# Side-chain swaps in a minibinder against a DUF4123 protein

The target is a DUF4123 domain-containing protein from Pseudomonadota.

Target sequence: MDHLLRDNTTLELYAWLEEDAELPGWDVLVGNPFGKSLPEDQFTTVQNYFAEYHLEYFRQRLYRHFPSRLHALLLFATRVDAETFRAKHPARVFGRTLVCARSKGAYLCSFHDSSWLDYLRLPHSLSLSTLDTIANHYWKGALVEEAGLTFMNERWREPPVIEALFQGTLEAVAPGQQSGWLPGFG

Starting binder: MEKTFRLRIGNLEIEIIVDKDDDGEATFTLKLSDPEDLDVEEIEELLKSNHEAFLELFDRVMEYAE

The predicted pose of the binder on its target:
Amino acid sequence: MDHLLRDNTTLELYAWLEEDAELPGWDVLVGNPFGKSLPEDQFTTVQNYFAEYHLEYFRQRLYRHFPSRLHALLLFATRVDAETFRAKHPARVFGRTLVCARSKGAYLCSFHDSSWLDYLRLPHSLSLSTLDTIANHYWKGALVEEAGLTFMNERWREPPVIEALFQGTLEAVAPGQQSGWLPGFG
Amino acid sequence: MEKTFRLRIGNLEIEIIVDKDDDGEATFTLKLSDPEDLDVEEIEELLKSNHEAFLELFDRVMEYAE
């Protein structure tokens, strides 16, 4: 088990939420909120579904004990990760408030560099070997900037944005009780 | 060697073309039929509501590609 599983240890995770919004899972984030700031369109939406299903396919073969992106809640591991995401994708979080959520009871949670997902938006043709490389590095917990990979003569160097795949119960944390001590409550 | 897999959900038609080269490497090409009356939000709703059908399409694609 390469990831945190702590049924009796409290975990605090972060999300950018609209007022009264529920905590996000993959079915809320189909528009690929972790991608680069490319315009969303009809093609990109379907392309994101294909990529998510390939990630799940790969998980089932080699990483079955991790939460599924298709069913888990998707949050940021730390406040710094949430702020890095905002810097990369300001339009995706415009008008949203950073919420800290605290685990309650038993859970299963794993942590992954969401920056790997920026490379799933290849041109209209994708090779299986490229998809498998991205999926394997994502699931094993590698950081993009440390993997030493290149694509089209450019080193893959996206700053890490660590996401949490969480299965369990979360409750929002009131401002002033968060470990990060930042106001933000939705 | 090339094979095309198709799925229609509502007004959205999805084609996935799988081309395997001489070394057995699979390359995927995604095409959408002209969904002029659908915006991104409507496409997301169709895909969410038809999750199992798209997963079945994907499983068939991967069975051929591997």
């Amino acid at each position: 088990m390469d990831h945190l599983l702590r049924d009796n240890t409290t975990l605090e995770l972060y999300a950018w939420l609209e007022e009264d919004a529920e905590l996000p899972g993959w079915d809320v984030l189909v528009g690929n909120p972790f991608g680069k700031s490319l315009p969303e369109d009809q093609f990109t939406t379907v392309q994101n579904y294909f990529a998510e299903y390939h990630l799940e396919y790969f998980r089932q073969r080699l990483y079955r004990h991790f939460p599924s992106r298709l069913h888990a809640l998707l949050l940021f591991a730390t406040r710094v990760d949430a702020e890095t995401f905002r810097a990369k994708h300001p339009a995706r979080v415009f008008g949203r408030t950073l919420v800290c959520a605290r685990s309650k009871g038993a859970y299963l949670c794993s942590f992954h560099d969401s920056s790997w997902l920026d490379y799933l938006r290849l041109p209209h043709s994708l090779s299986l070997s490229t998809l498998d490389t991205i999926a394997n590095h994502y699931w094993k917990g590698a950081l993009v900037e440390e993997a030493g990979l290149t694509f089209m003569n450019e080193r893959w160097r996206e700053p890490p944005v660590i996401e949490a795949l969480f299965q369990g119960t979360l409750e929002a944390v009131a401002p002033g009780q968060q470990s990060g001590w930042l106001p933000g409550f939705g | 060697m090339e094979k095309t897999f198709r799925l229609r959900i509502g007004n959205l038609e999805i084609e996935i073309i799988v081309d395997k080269d001489d070394d057995g490497e699979a390359t995927f090409t995604l095409k959408l039929s002209d969904p002029e009356d659908l915006d991104v939000e409507e496409i997301e709703e169709l895909l969410k509501s038809n999750h199992e059908a798209f997963l079945e399409l994907f499983d068939r694609v991967m069975e051929y590609a591997e």

All structures and binding effects here are computed rather than measured, and may be mistaken.

## M62H

The binder's helix residue Met62 lies against the target's Tyr57 and Leu128. With M62H, the binder is predicted to bind less tightly. Histidine keeps Tyr57 but loses Leu128, probably because its polar ring is a poor substitute for a flexible, greasy chain.

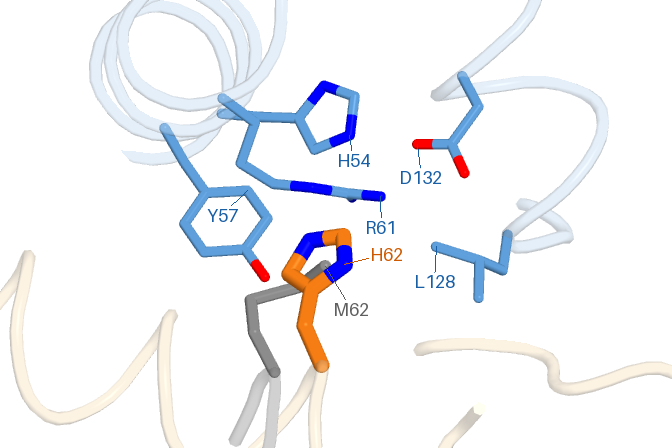
M62H near the target's Tyr57 and Leu128, with the old side chain gray, the new one orange and target residues blue. Only one of the repeated predictions is pictured each time, with dashes for its possible hydrogen bonds; the text follows the consensus of the predictions, so the two can differ.

## F54Y

Phe54, on the same binder helix, touches the target's Tyr49 and Tyr53. On this prediction, F54Y would make binding stronger. Tyrosine keeps both neighbors, adds contact with the target's Val46 and hydrogen-bonds to its backbone, which may explain the gain. This mutant becomes the working design.

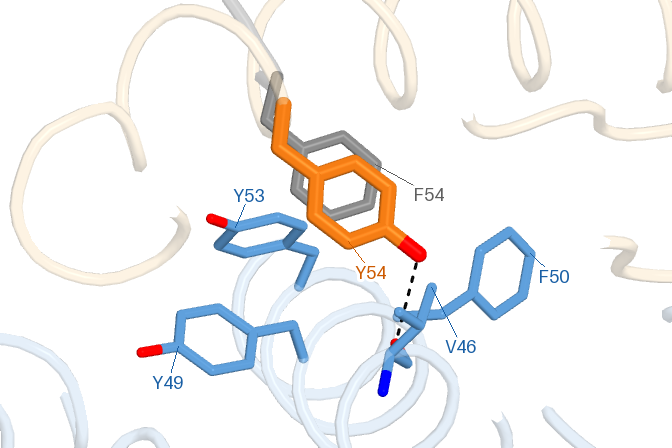
F54Y among the target's Val46, Tyr49, Phe50 and Tyr53.

## T27A, L32N, F58W and A65Y

The binder's Thr27 and Ala65 only graze the target, while Leu32 meets target residues Gln42, Phe43 and Val46, and Phe58 meets Phe50, Tyr53, His54 and Tyr57. Together, the swaps greatly weaken the modelled interaction. The binder cannot be placed reliably, so there are no contacts to explain the loss.

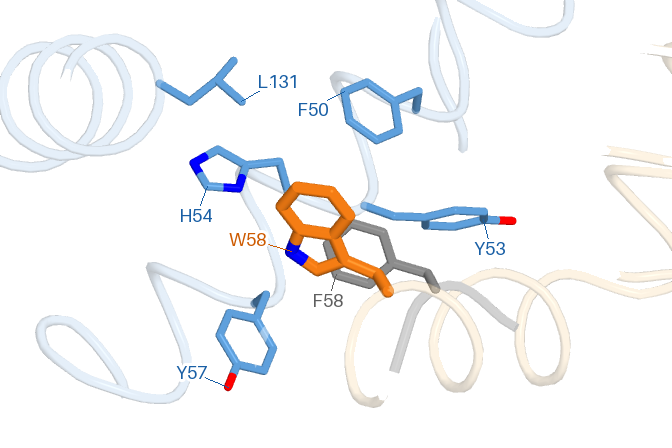
F58W with the target's Phe50, Tyr53, His54 and Tyr57.

## D19N, F28I, E44K and H51P

The binder's Phe28 sits against the target's Phe50, Leu128 and Leu131, and its His51 hydrogen-bonds through the backbone to Tyr53. Asp19 and Glu44 make little or no contact. With these swaps, predicted binding is far weaker. Lys44 gains a salt bridge to the target's Glu40, but Ile28 loses all three hydrophobic partners. Proline may also strain the binder's helix, and the effects cannot be separated.

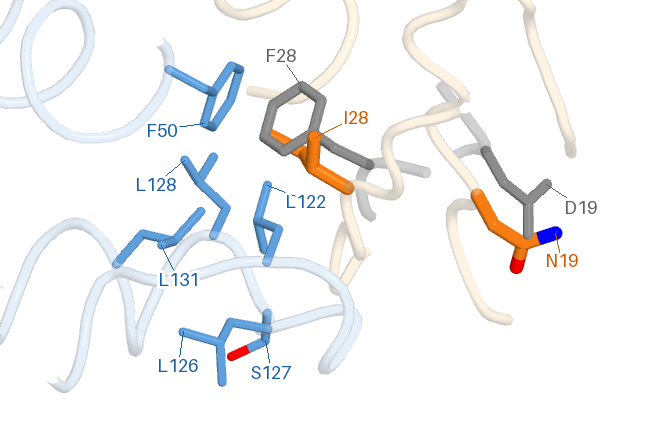
F28I and D19N, shown with the target's Phe50, Leu126, Leu128 and Leu131.

## L30F, E44Y, Y54I and F58W

The binder's Leu30 touches the target's Phe43, Val46, Gln47 and Phe50. Binder residues Tyr54 and Phe58 cover the neighboring aromatic patch, with Glu44 at its fringe. On this prediction, the mutant would bind much more weakly. Trp58 adds a hydrogen bond to the target's His54, but Phe30 and Ile54 both lose Val46, and Ile54 loses Tyr49 too. Poorer coverage of this target helix is a plausible cause.

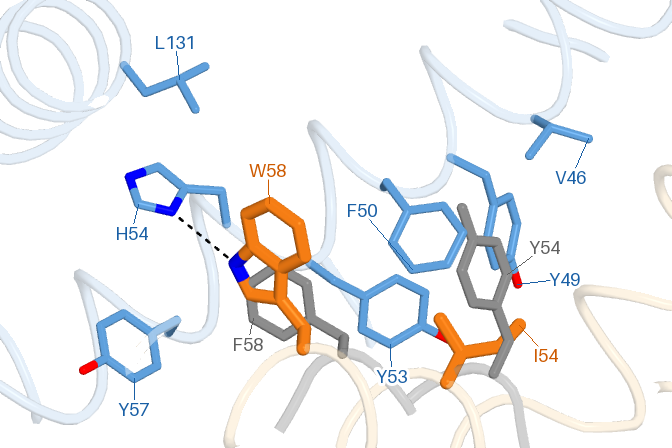
F58W and Y54I beside the target's Val46, Tyr49, Phe50, Tyr53 and His54.

## E41L, I43L, F58Y and M62Y

The binder's Glu41 brushes the target's Lys36, and its Ile43 touches Gln42 and Thr45. Phe58 and Met62 flank the target's Tyr57. These swaps weaken the predicted interaction. Both new tyrosines keep the old contacts, and Tyr58 hydrogen-bonds to the target's His54. The binder's Glu66 stops resting against Tyr57, but the contacts offer no clear explanation.

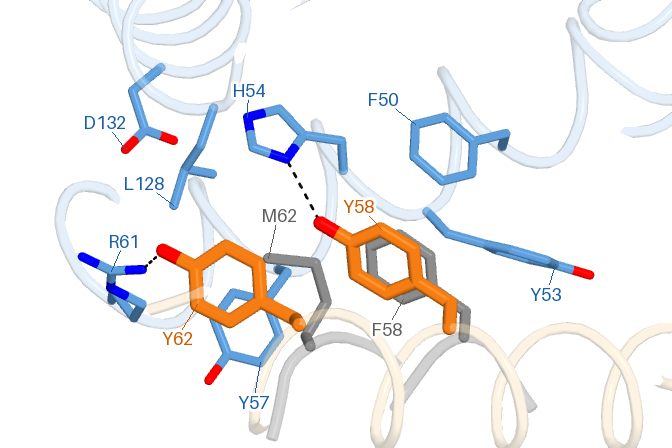
F58Y and M62Y near the target's His54, Tyr57 and Leu128.

## L30F, A53K, Y54F and Y64F

The binder's Leu30 and Tyr54 share the target's Val46, while Ala53 and Tyr64 have no lasting contact. With these swaps, the binder is expected to bind more tightly. Phe30 trades the target's Phe43 for Leu126, bridging helix and loop. Phe54 gives up the hydrogen bond but touches the target's Val46, Tyr49, Phe50 and Tyr53.

Better filling around the target's Phe50 may be responsible, though no swap earns the credit alone, and L30F also appeared in a much weaker mutant. All four carry into the working design.

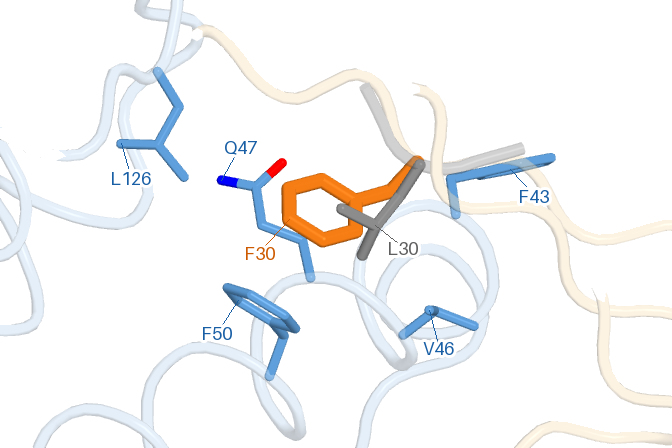
L30F among the target's Phe43, Val46, Gln47, Phe50 and Leu126.

## K48Y

The binder's Lys48 rests against Val30 in a target loop. On this prediction, K48Y would make binding weaker. Tyrosine meets the target's Asn32 instead, suggesting that the rigid ring cannot follow lysine's path to the hydrophobic valine.

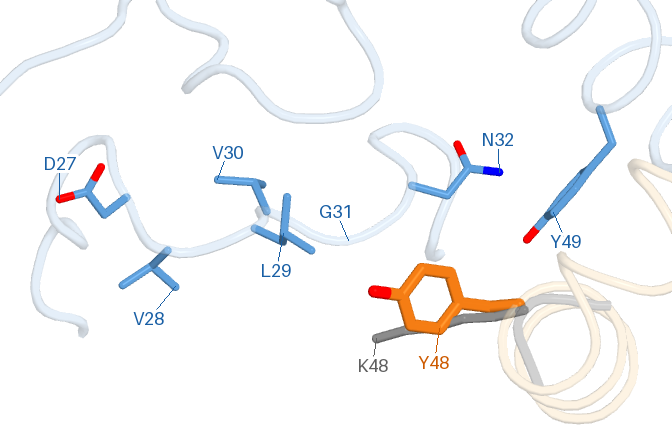
K48Y beside the target's Val30, Gly31 and Asn32.

## V61F

The binder's Val61 touches the target's Phe50. V61F greatly weakens the computed interaction. The ring still reaches Phe50, but contacts shift along the binder's strand, where Glu25 loses a hydrogen bond to the backbone of the target's Ser129. The extra bulk probably nudges the strand out of place.

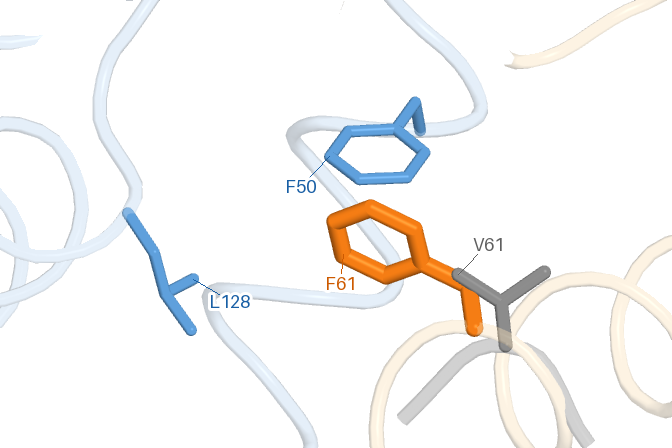
V61F with the target's Phe50 and Leu128.

## E44R

The binder's Glu44 now touches the target's Gly31 and hydrogen-bonds to Ser37, close to the like-charged Asp41. With E44R, predicted binding is less tight. Arginine only skims the target's Leu38 and Tyr49 and forms no salt bridge. Losing the loop contacts seems to outweigh any relief of repulsion.

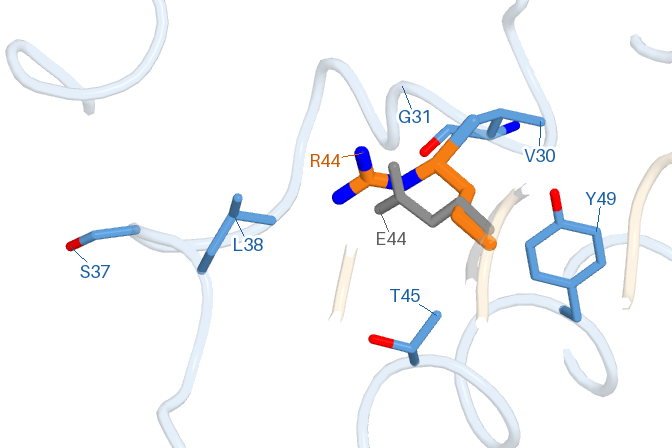
E44R near the target's Gly31, Ser37, Leu38 and Tyr49.

## E25A, V40Q, F58Y and M62F

The binder's Glu25 hydrogen-bonds to target residues Ser127, Leu128 and Ser129, and Val40 touches Ser37, Asp41 and Gln42. Phe58 and Met62 adjoin the target's Tyr57. On this prediction, the swaps would make binding far weaker. The new rings keep their positions' contacts, but Ala25 detaches, Gln40 hardly engages, and the binder's Glu66 loses Tyr57. Anchors lost at both ends of the interface likely add up.

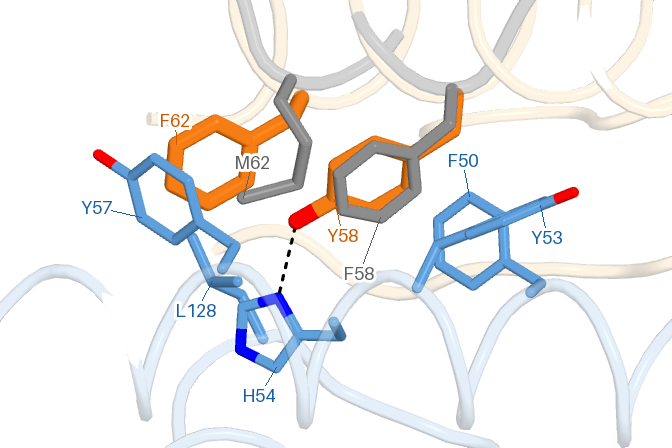
F58Y and M62F against the target's Phe50, His54, Tyr57 and Leu128.

## F30Q

The binder's Phe30 spans the target's Val46, Gln47, Phe50 and Leu126. F30Q sharply weakens the modelled interaction. Glutamine keeps the first three but loses Leu126, and new hydrogen bonds from the binder's strand to the target's Ser125 do not compensate. A polar amide probably suits this greasy site poorly.

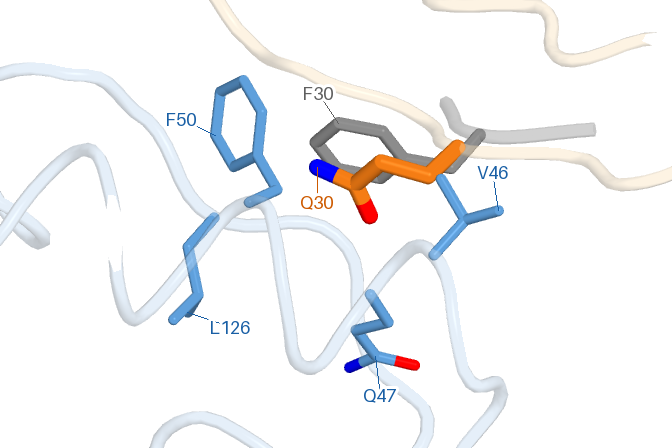
F30Q among the target's Val46, Gln47, Phe50 and Leu126.

## F30Y, V40Q, I43S and E66M

The binder's Phe30 reaches the target's Leu126, while Val40 and, faintly, Ile43 meet Gln42. Binder residue Glu66 hydrogen-bonds to the target's Tyr57 and forms a salt bridge with Arg61. With these swaps, the binder is predicted to hold less tightly. Tyr30 misses Leu126, Gln40 and Ser43 contribute little or no contact, and Met66 touches Tyr57 without either polar bond. Any of these could matter.

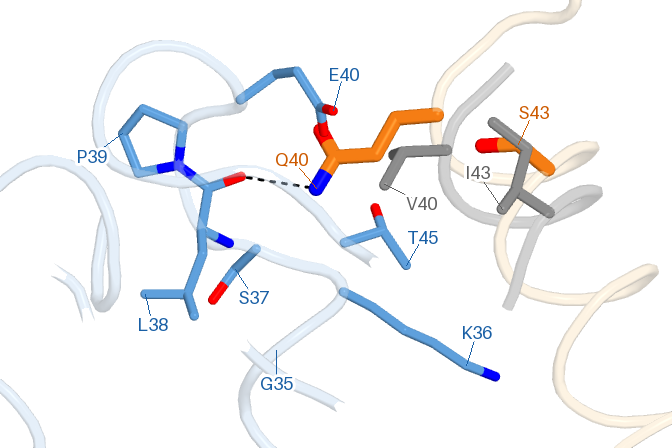
V40Q and I43S near the target's Gly35, Lys36, Ser37 and Thr45.

## L38M, L47M, V61A and E66A

The binder's Leu38 grazes the target's Gln42, Leu47 touches Tyr49, Val61 touches Phe50, and Glu66 holds Tyr57 and Arg61. On this prediction, the swaps would make binding weaker. Met47 adds the target's Val46, but Met38 makes no lasting contact and both alanines lose their partners, which may outweigh that gain.

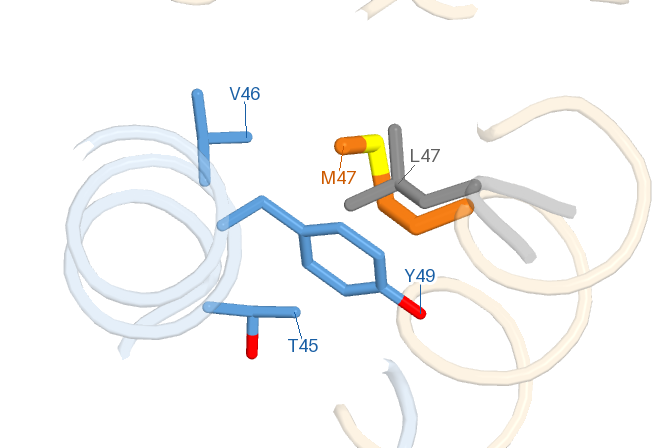
L47M beside the target's Thr45, Val46 and Tyr49.

## F28I

The binder's Phe28 contacts the target's Phe50, Ser127, Leu128 and Leu131, and pairs backbone to backbone with Leu126. Alone, F28I weakens the predicted interaction. Isoleucine keeps the backbone bond and Phe50 but loses the rest, apparently too short to fill the pocket.

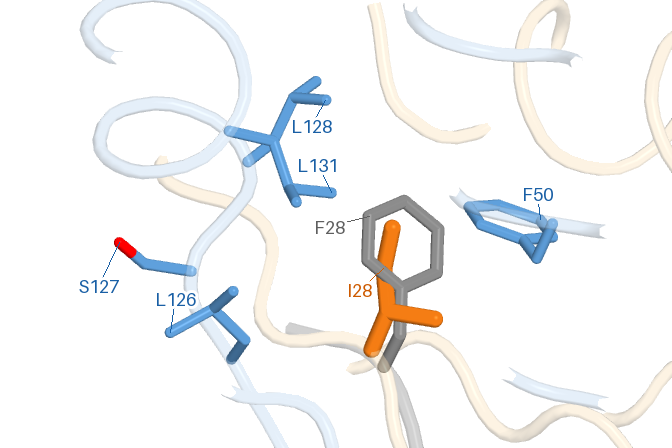
F28I with the target's Phe50, Leu126, Ser127, Leu128 and Leu131.

## What the target wants

The best design is the L30F, A53K, Y54F and Y64F mutant, predicted to bind far better than the start. Position 54 is back to its original phenylalanine, leaving three net changes.

Final binder: MEKTFRLRIGNLEIEIIVDKDDDGEATFTFKLSDPEDLDVEEIEELLKSNHEKFLELFDRVMEFAE

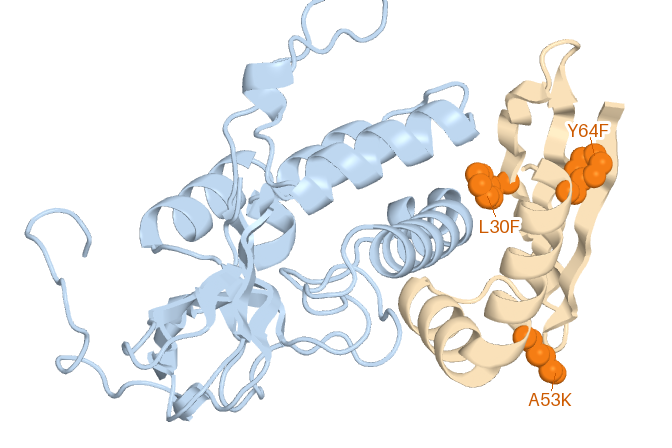
The final complex, with the target pale blue, the binder pale orange and side chains that differ from the start as orange spheres.

The predictions favor a hydrophobic cluster around the target's Phe50, built from phenylalanines at binder positions 28, 30, 54 and 58. Tyrosine also suits position 54, and beats phenylalanine in the only direct comparison. Beside the rings, the models prefer compact Val61 and flexible Met62.

At the edges, they favor keeping the binder's strand paired with the target's Leu126 and Leu128, and its Lys48 against Val30. Binder glutamates supply the polar anchors: Glu25 to the target's Ser127 and Ser129, Glu44 to Ser37, and Glu66 to Tyr57 and Arg61. The support for Glu25, Phe58 and Glu66 comes only from combined swaps.

The predictions argue against a smaller side chain at binder position 28, an amide at 30, arginine at 44, tyrosine at 48, a bulky ring at 61 and histidine at 62.